# Shaping a nanobody to a HIT family protein

The target, a HIT family protein from Ligilactobacillus acidipiscis: MCLFCQIIAHQIPSYKIWEGETTLIILDNAQDMNYHMLIMPKKHVTNIMACDQETLSHLIKVIQMISNHCIDHGFTGVNILNANGKAAGQLIQHLHFHLLARKNGWY

The starting nanobody: QVQLVESGGGLVQAEGSLRLSCLVSGDDSSFDNMGWYRQAPGKQREFVARIITLFFKDYADSVRGRFTISKDNSKKTLYLQMGSLQPEDTAVYYCRLGLVPDYWGQGTQVTVSS

In silico complex, binder last:
């Protein structure tokens, strides 16, 4: 059972900031100025190539929702990062997106 | 269990350079988000740099252009190349492997004299 599956099953604690029927968002607890979130499907899907279109479409809608929420609450931009396969730097084999909410600091 | 061991700190004159290392041992299942943080005396711990998915690098404004984060997966080692060091960079530097579980190293002292 992968790390994210254990989090979804409540076997490992996490800072869950939003949970829908099929999607989970957790927050990095380091609490720096640029918040770091992970958005993932609850079912185990290895990567974007293995994900059905309905699940992927829902994930993108959730990513847009949380991005808009960040902008509405004082953030000025977001980075969205996704790696698929070990060669691209995916180390946890459960589809997930990194979202970095930024207030300042790029320029 | 994961252990993080920092090394490479020390005393250096202003405008000097240091390279910090962080060796990761044990289970590396949360290895795709690593970073460096620092804490000066009497101050809160602050973000310095992070590397996500091996390629995305992010820096605090105060160090951008002077510090470079990098990672060697074959050696399981995270690096911080620090250049143009100033007295304000004096702090204990901590290696971190997050998000879940969240692991921190013991820290390594960097002291920059004028």
């Amino acid at each position: 059972m992968c790390l994210f599956c254990q989090i979804i099953a409540h076997q490992i604690p996490s800072y869950k900031i939003w949970e829908g029927e099929t999607t989970l968002i957790i927050l990095d607890n380091a609490q720096d100025m640029n918040y770091h979130m992970l958005i993932m499907p609850k079912k185990h899907v290895t990567n974007i190539m293995a994900c059905d279109q309905e699940t992927l479409s829902h994930l993108i809608k959730v990513i847009q929702m949380i991005s808009n929420h960040c902008i509405d609450h004082g953030f000025t931009g977001v980075n969205i990062l996704n790696a698929n396969g070990k060669a691209a730097g995916q180390l946890i084999q459960h589809l997930h997106f990194h979202l970095l909410a930024r207030k300042n600091g790029w320029y | 269990q994961v252990q993080l061991v920092e090394s490479g700190g020390g005393l250096v004159q202003a405008e000097g350079s240091l390279r910090l290392s962080c060796l990761v041992s044990g289970d590396d299942s949360s290895f795709d988000n690593m970073g460096w943080y620092r804490q000066a005396p009497g101050k809160q711990r602050e973000f310095v740099a992070r590397i996500i998915t091996l390629f995305f690098k992010d820096y605090a404004d105060s160090v951008r252009g002077r510090f470079t984060i990098s990672k060697d997966n074959s050696k399981k080692t995270l690096y911080l190349q620090m250049g143009s060091l100033q007295p304000e960079d004096t702090a204990v530097y901590y290696c971190r492997l997050g998000l879940v579980p969240d692991y921190w190293g013991q820290g390594t002292q960097v002291t920059v004299s004028s």

The site spans a set of target strands bearing H36, L81, H98, L100 and R102, flanked by loops that include D28 to D32 and G89 to I92. Numbering runs sequentially along each chain, without an antibody scheme. Every structure and outcome here is computed, and none has been tested at the bench. Each round alters the current lead, the best design so far, and is judged against it.

## CDR1 and CDR3

Problem 1. Would S29I, in CDR1, alter the nanobody's predicted binding?

Solution. Essentially no. Serine only grazes target L3 and I92, and isoleucine finds no lasting contact. A greasier side chain presumably has little to offer where it cannot be buried. The starting design remains the lead.

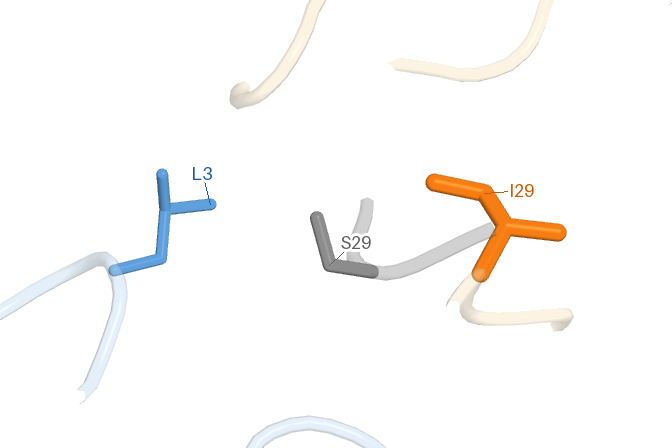
S29I near target L3, with the old side chain gray, the new one orange and target residues blue, as in every close-up. The close-ups each come from a single predicted structure, whose polar contacts are dashed; the discussion ignores those that don't recur across predictions.

Problem 2. How would you describe the predicted impact of L99E, in CDR3?

Solution. Negligible, most likely. Glutamate rests against target D28 and L38 just as leucine does, and its backbone hydrogen-bonds to the backbone of target N29. Other contacts form, while binder F31 leaves target L91. The gains may be offset by placing an acid beside an acid. We keep leucine.

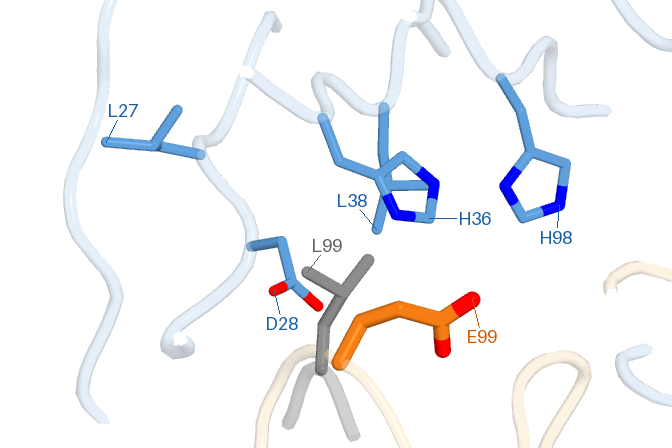
L99E among target L27, D28, H36, L38 and H98.

Problem 3. Is R96E, also in CDR3, likely to strengthen binding?

Solution. No, it probably weakens it greatly. Arginine forms a salt bridge with target D28 and lies against target A30; with glutamate, the nanobody cannot be placed reliably. Reversing the charge plausibly turns attraction into repulsion, and arginine stays.

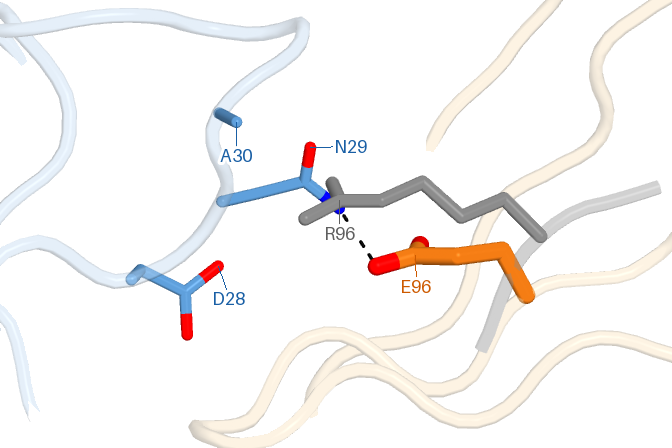
R96E with target D28, N29 and A30.

Problem 4. Pick the word for the predicted binding of D32E, in CDR1: stronger or weaker?

Solution. Stronger. The binder's aspartate touches target L91 and hydrogen-bonds to target H96. Glutamate keeps both and adds hydrogen bonds to target H98 and the backbone of target L91 and I92. One extra methylene seems to bring the carboxylate within reach of these partners. Next door, binder N33 gains hydrogen bonds to target D28 and H36, although some packing is lost elsewhere. D32E joins the current lead.

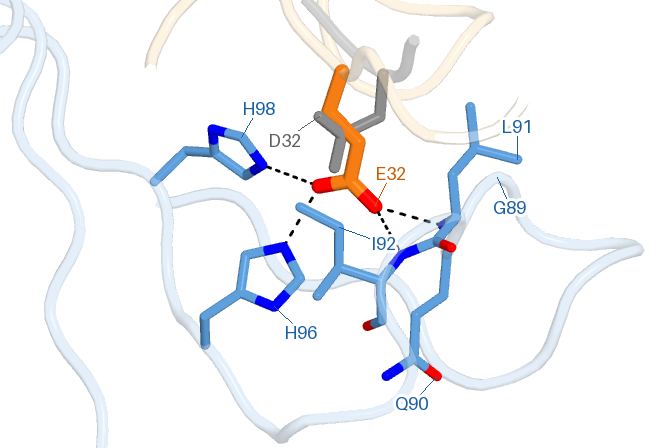
D32E beside target G89 to I92, H96 and H98.

## CDR2 and the target's strands

Problem 5. Is the F56M variant predicted to hold the target more tightly?

Solution. Seemingly not; its modelled grip loosens sharply. Phenylalanine sits against target L81, L100 and W106. Methionine keeps L81 and W106 and touches target N79, but loses L100, and nearby binder contacts slip too. A flexible chain probably cannot replace the broad, rigid face of a ring. F56 stays.

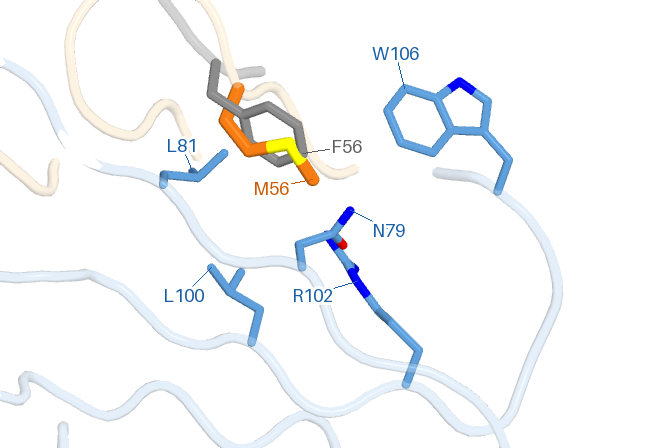
F56M with target N79, L81, L100, R102 and W106.

Problem 6. Is the I52N variant likely to gain or lose affinity?

Solution. Likely to lose a great deal. Isoleucine nestles among target H36, L81, H98 and L100, whereas the asparagine variant has no dependable bound position. The sizes are similar, so polarity is the likely cause: burying an amide is costly unless new hydrogen bonds replace those it makes with water. We keep I52.

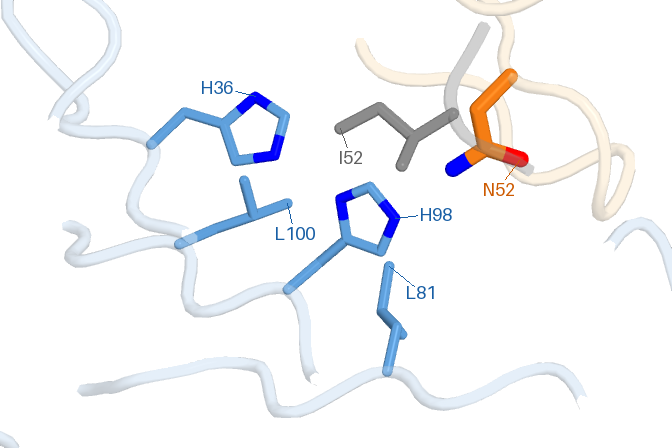
I52N, laid onto the lead's pose, among target H36, L81, H98 and L100.

Problem 7. Would F56I leave predicted binding any different?

Solution. Yes, much weaker. Of the ring's partners, target L81, L100 and W106, isoleucine retains only L100. Binder I52 also loses target L81. Since methionine suffers too, hydrophobicity alone appears insufficient here, and the lead is unchanged.

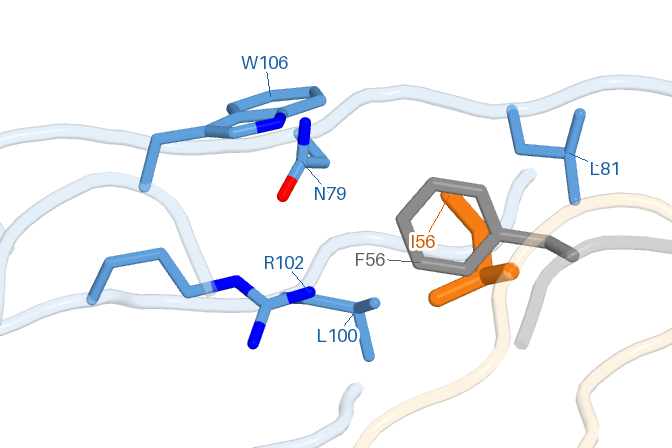
F56I with target N79, L81, L100, R102 and W106.

Problem 8. What is the predicted impact of F56P?

Solution. Strongly negative, most likely. No convincing complex emerges to compare with phenylalanine's packing on target L81, L100 and W106. Proline removes the aromatic surface, as the other replacements do, and may also distort CDR2 by restricting its backbone. Phenylalanine stays.

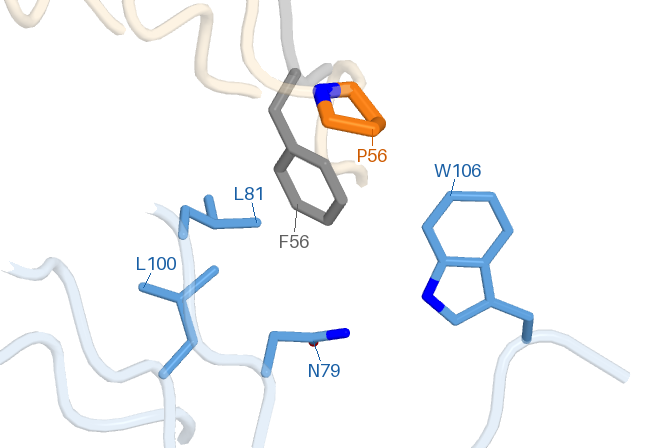
F56P, laid onto the lead's pose, near target N79, L81, L100 and W106.

## The histidines and the surrounding rim

Problem 9. Is E32H, in CDR1, likely to strengthen binding?

Solution. No, it probably weakens it severely. Histidine merely leans on target I92, giving up glutamate's hydrogen bonds to target H96, H98 and the backbone of L91 and I92. Both acids tried here bond to H96, which suggests that this pocket suits a carboxylate better than a bulky, largely neutral ring. E32 stays.

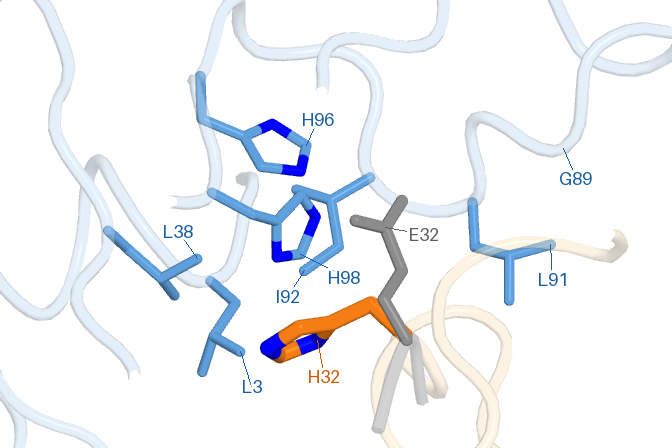
E32H among target L3, L38, G89, L91, I92, H96 and H98.

Problem 10. With L54G, in CDR2, is predicted binding stronger or weaker?

Solution. Neither; about equal. Leucine touches target G89 and L91, while glycine keeps no stable contact. Either that packing is worth little, or glycine's backbone freedom compensates; the contacts cannot tell us which. The lead keeps leucine.

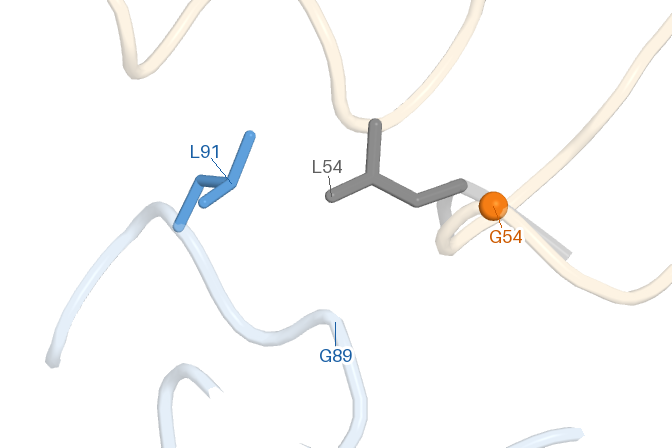
L54G beside target G89 and L91.

Problem 11. Is the D58Y variant, changed in CDR2, expected to hold on more tightly?

Solution. Seemingly not; its predicted grip loosens. Aspartate forms a salt bridge with target R102. Tyrosine trades that for packing on target L100, and binder N33 loses target H36. The charge pair appears more valuable than extra hydrophobic surface, and D58 is retained.

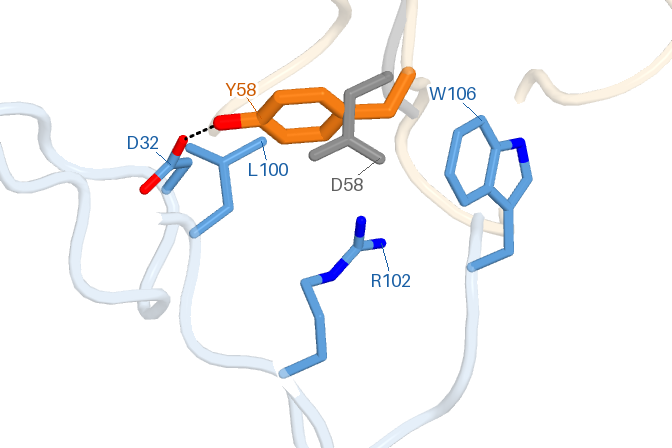
D58Y with target D32, L100, R102 and W106.

Problem 12. Is R50M, in CDR2, likely to gain or lose affinity?

Solution. Likely to lose it. Arginine pairs with target D32 but also lies near the like charge of target R102. Methionine removes both interactions and only brushes target D32 and H36. The attraction seems to outweigh the repulsion, so R50 stays.

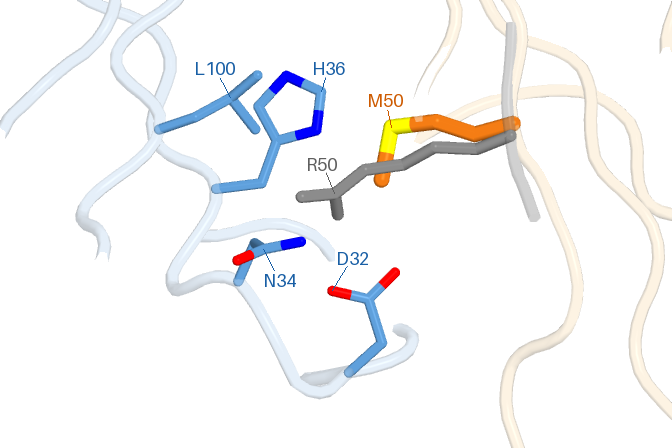
R50M near target D32, N34, H36 and L100.

Problem 13. Would R96M, in CDR3, change predicted binding?

Solution. Yes, it is expected to be weaker. Methionine keeps neither the salt bridge to target D28 nor the contact with target A30, and the binder's framework Y37 loses A30 too. With no repulsive charge introduced, this suggests that arginine contributes something of its own. We keep it.

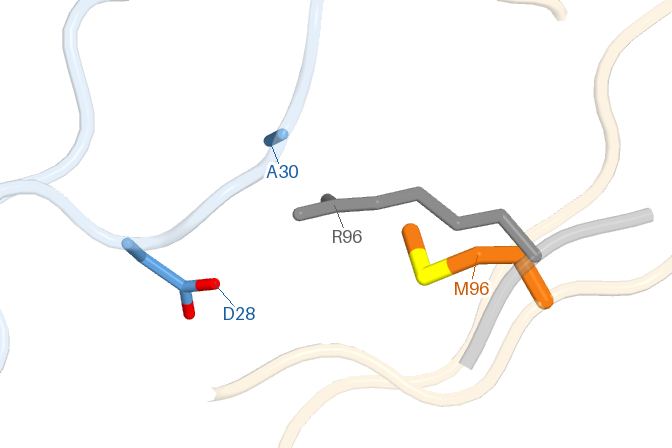
R96M with target D28 and A30.

## The binder's loops and the target's loops

Problem 14. How would you describe the predicted impact of S29E, in CDR1?

Solution. Negligible, most likely. Serine now just skims target L91, and glutamate has no consistent partner. With isoleucine and glutamate both tolerated, this position probably lies outside the working interface. Serine stays.

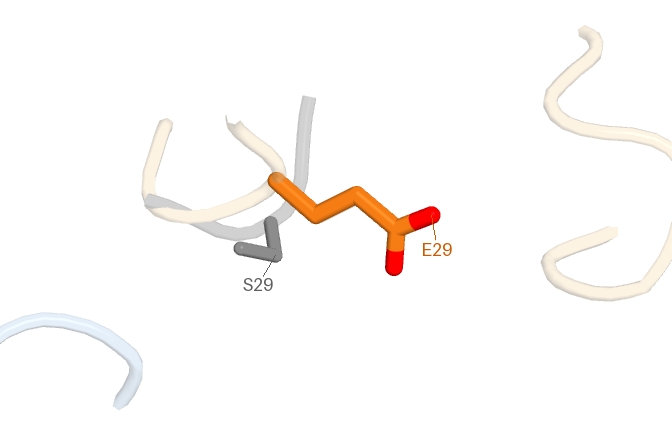
S29E, with no target residue close enough to be drawn.

Problem 15. Is R96T, in CDR3, likely to strengthen binding?

Solution. No, it probably weakens it greatly. Arginine's contacts with target D28 and A30 give way to a complex too uncertain to interpret. Threonine, like glutamate and methionine, lacks a long, positively charged side chain, the likeliest common reason for these losses. R96 remains.

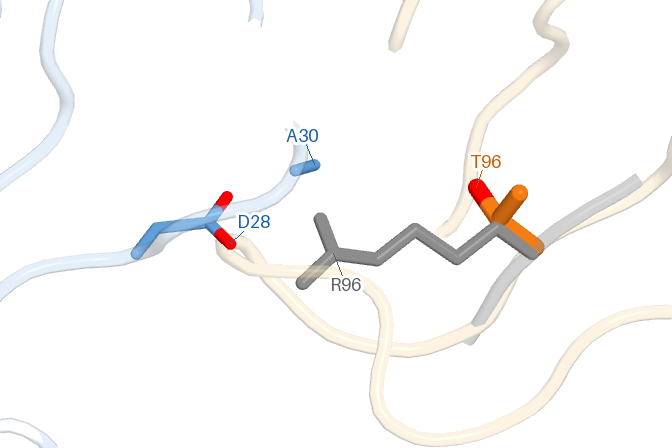
R96T, laid onto the lead's pose, near target D28 and A30.

Problem 16. Pick the word for the predicted binding of F55L, in CDR2: stronger or weaker?

Solution. Weaker. Phenylalanine and leucine both make only glancing contact with target A88, and the small shifts elsewhere do not explain the loss. The lead keeps phenylalanine.

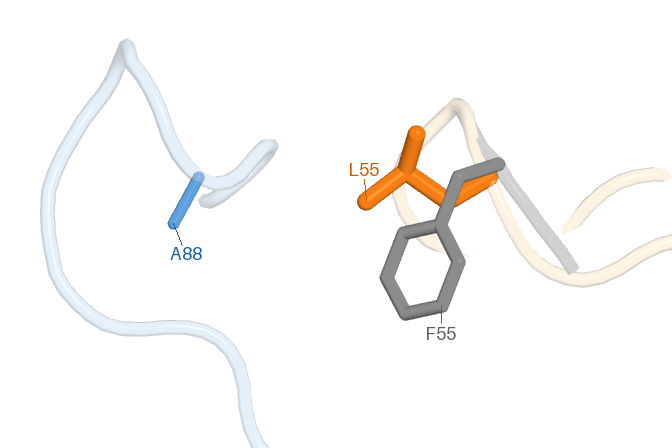
F55L beside target A88.

Problem 17. Is the L54V variant, changed in CDR2, predicted to hold on more tightly?

Solution. Seemingly not; its modelled grip loosens. Valine keeps target G89 but loses target L91. Recall that glycine loses both at no evident cost, so missing contacts are a poor explanation. Valine's branch next to the backbone may instead strain the loop. L54 stays.

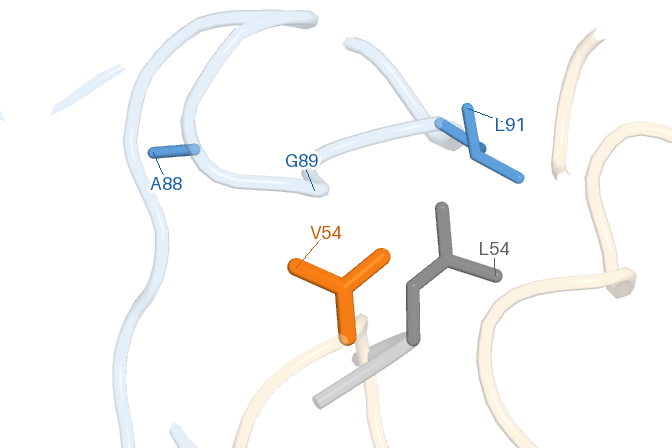
L54V with target A88, G89 and L91.

Problem 18. Is F55W, in CDR2, likely to gain or lose affinity?

Solution. Likely to gain it. Where phenylalanine only grazes target A88, tryptophan hydrogen-bonds to that residue's backbone. Its indole NH supplies a donor that the phenylalanine and leucine side chains lack, a plausible source of the gain. F55W joins D32E in the current lead.

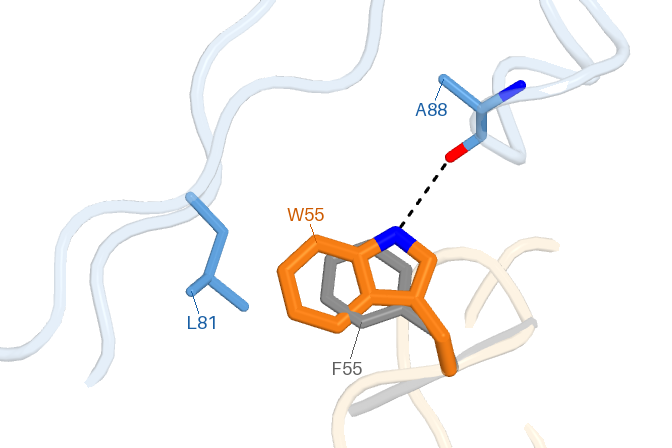
F55W with target L81 and A88.

Problem 19. Would S30R/T53N/D102S, spanning CDR1, CDR2 and CDR3, alter predicted binding?

Solution. Yes, it is expected to be stronger. Threonine at 53 rests on target A83 and H98; asparagine keeps A83, exchanges H98 for target G89 and hydrogen-bonds to the G89 backbone, while binder L54 loses G89. R30, like the serine before it, only skirts target L91 and I92, and now L3 as well. Neither residue at binder position 102 makes lasting contact. The new hydrogen bond is suggestive, but no variant separates the changes, so none can take the credit. All are carried forward.

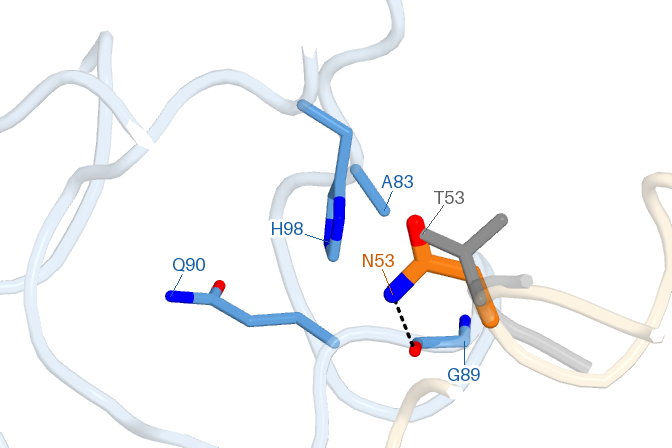
T53N with target A83, G89, Q90 and H98.

## What the target asks of a binder

The best design overall carries S30R/D32E/T53N/F55W/D102S. It is predicted to bind far better than the starting nanobody, with a confidently modelled interface.

Its sequence: QVQLVESGGGLVQAEGSLRLSCLVSGDDSRFENMGWYRQAPGKQREFVARIINLWFKDYADSVRGRFTISKDNSKKTLYLQMGSLQPEDTAVYYCRLGLVPSYWGQGTQVTVSS

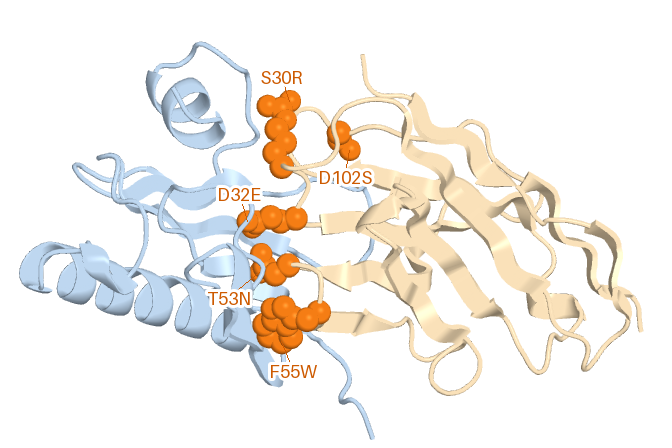
The final complex, target pale blue and binder pale orange, with side chains that differ from the start as orange spheres.

The predictions favor a hydrophobic center in CDR2: isoleucine at binder position 52, and an aromatic ring at 56 over target L81, L100 and W106. They favor glutamate at 32, long enough to reach target H96, H98 and the neighboring loop backbone, and tryptophan at 55 to bond with the backbone of target A88. Asparagine at 53 fits beside target G89, though its separate value is unknown.

Around that center, they favor complementary charges: binder R96 against target D28, and binder D58 against target R102. Binder R50 is also preferred to methionine, although its salt bridge with target D32 is not among the final design's modelled contacts.

The predictions argue against removing those charges, and against a polar amide at binder position 52, a non-aromatic residue at 55 or 56, histidine at 32 and valine at 54. Position 29 appears permissive, and glutamate at 99 or glycine at 54 makes little computed difference.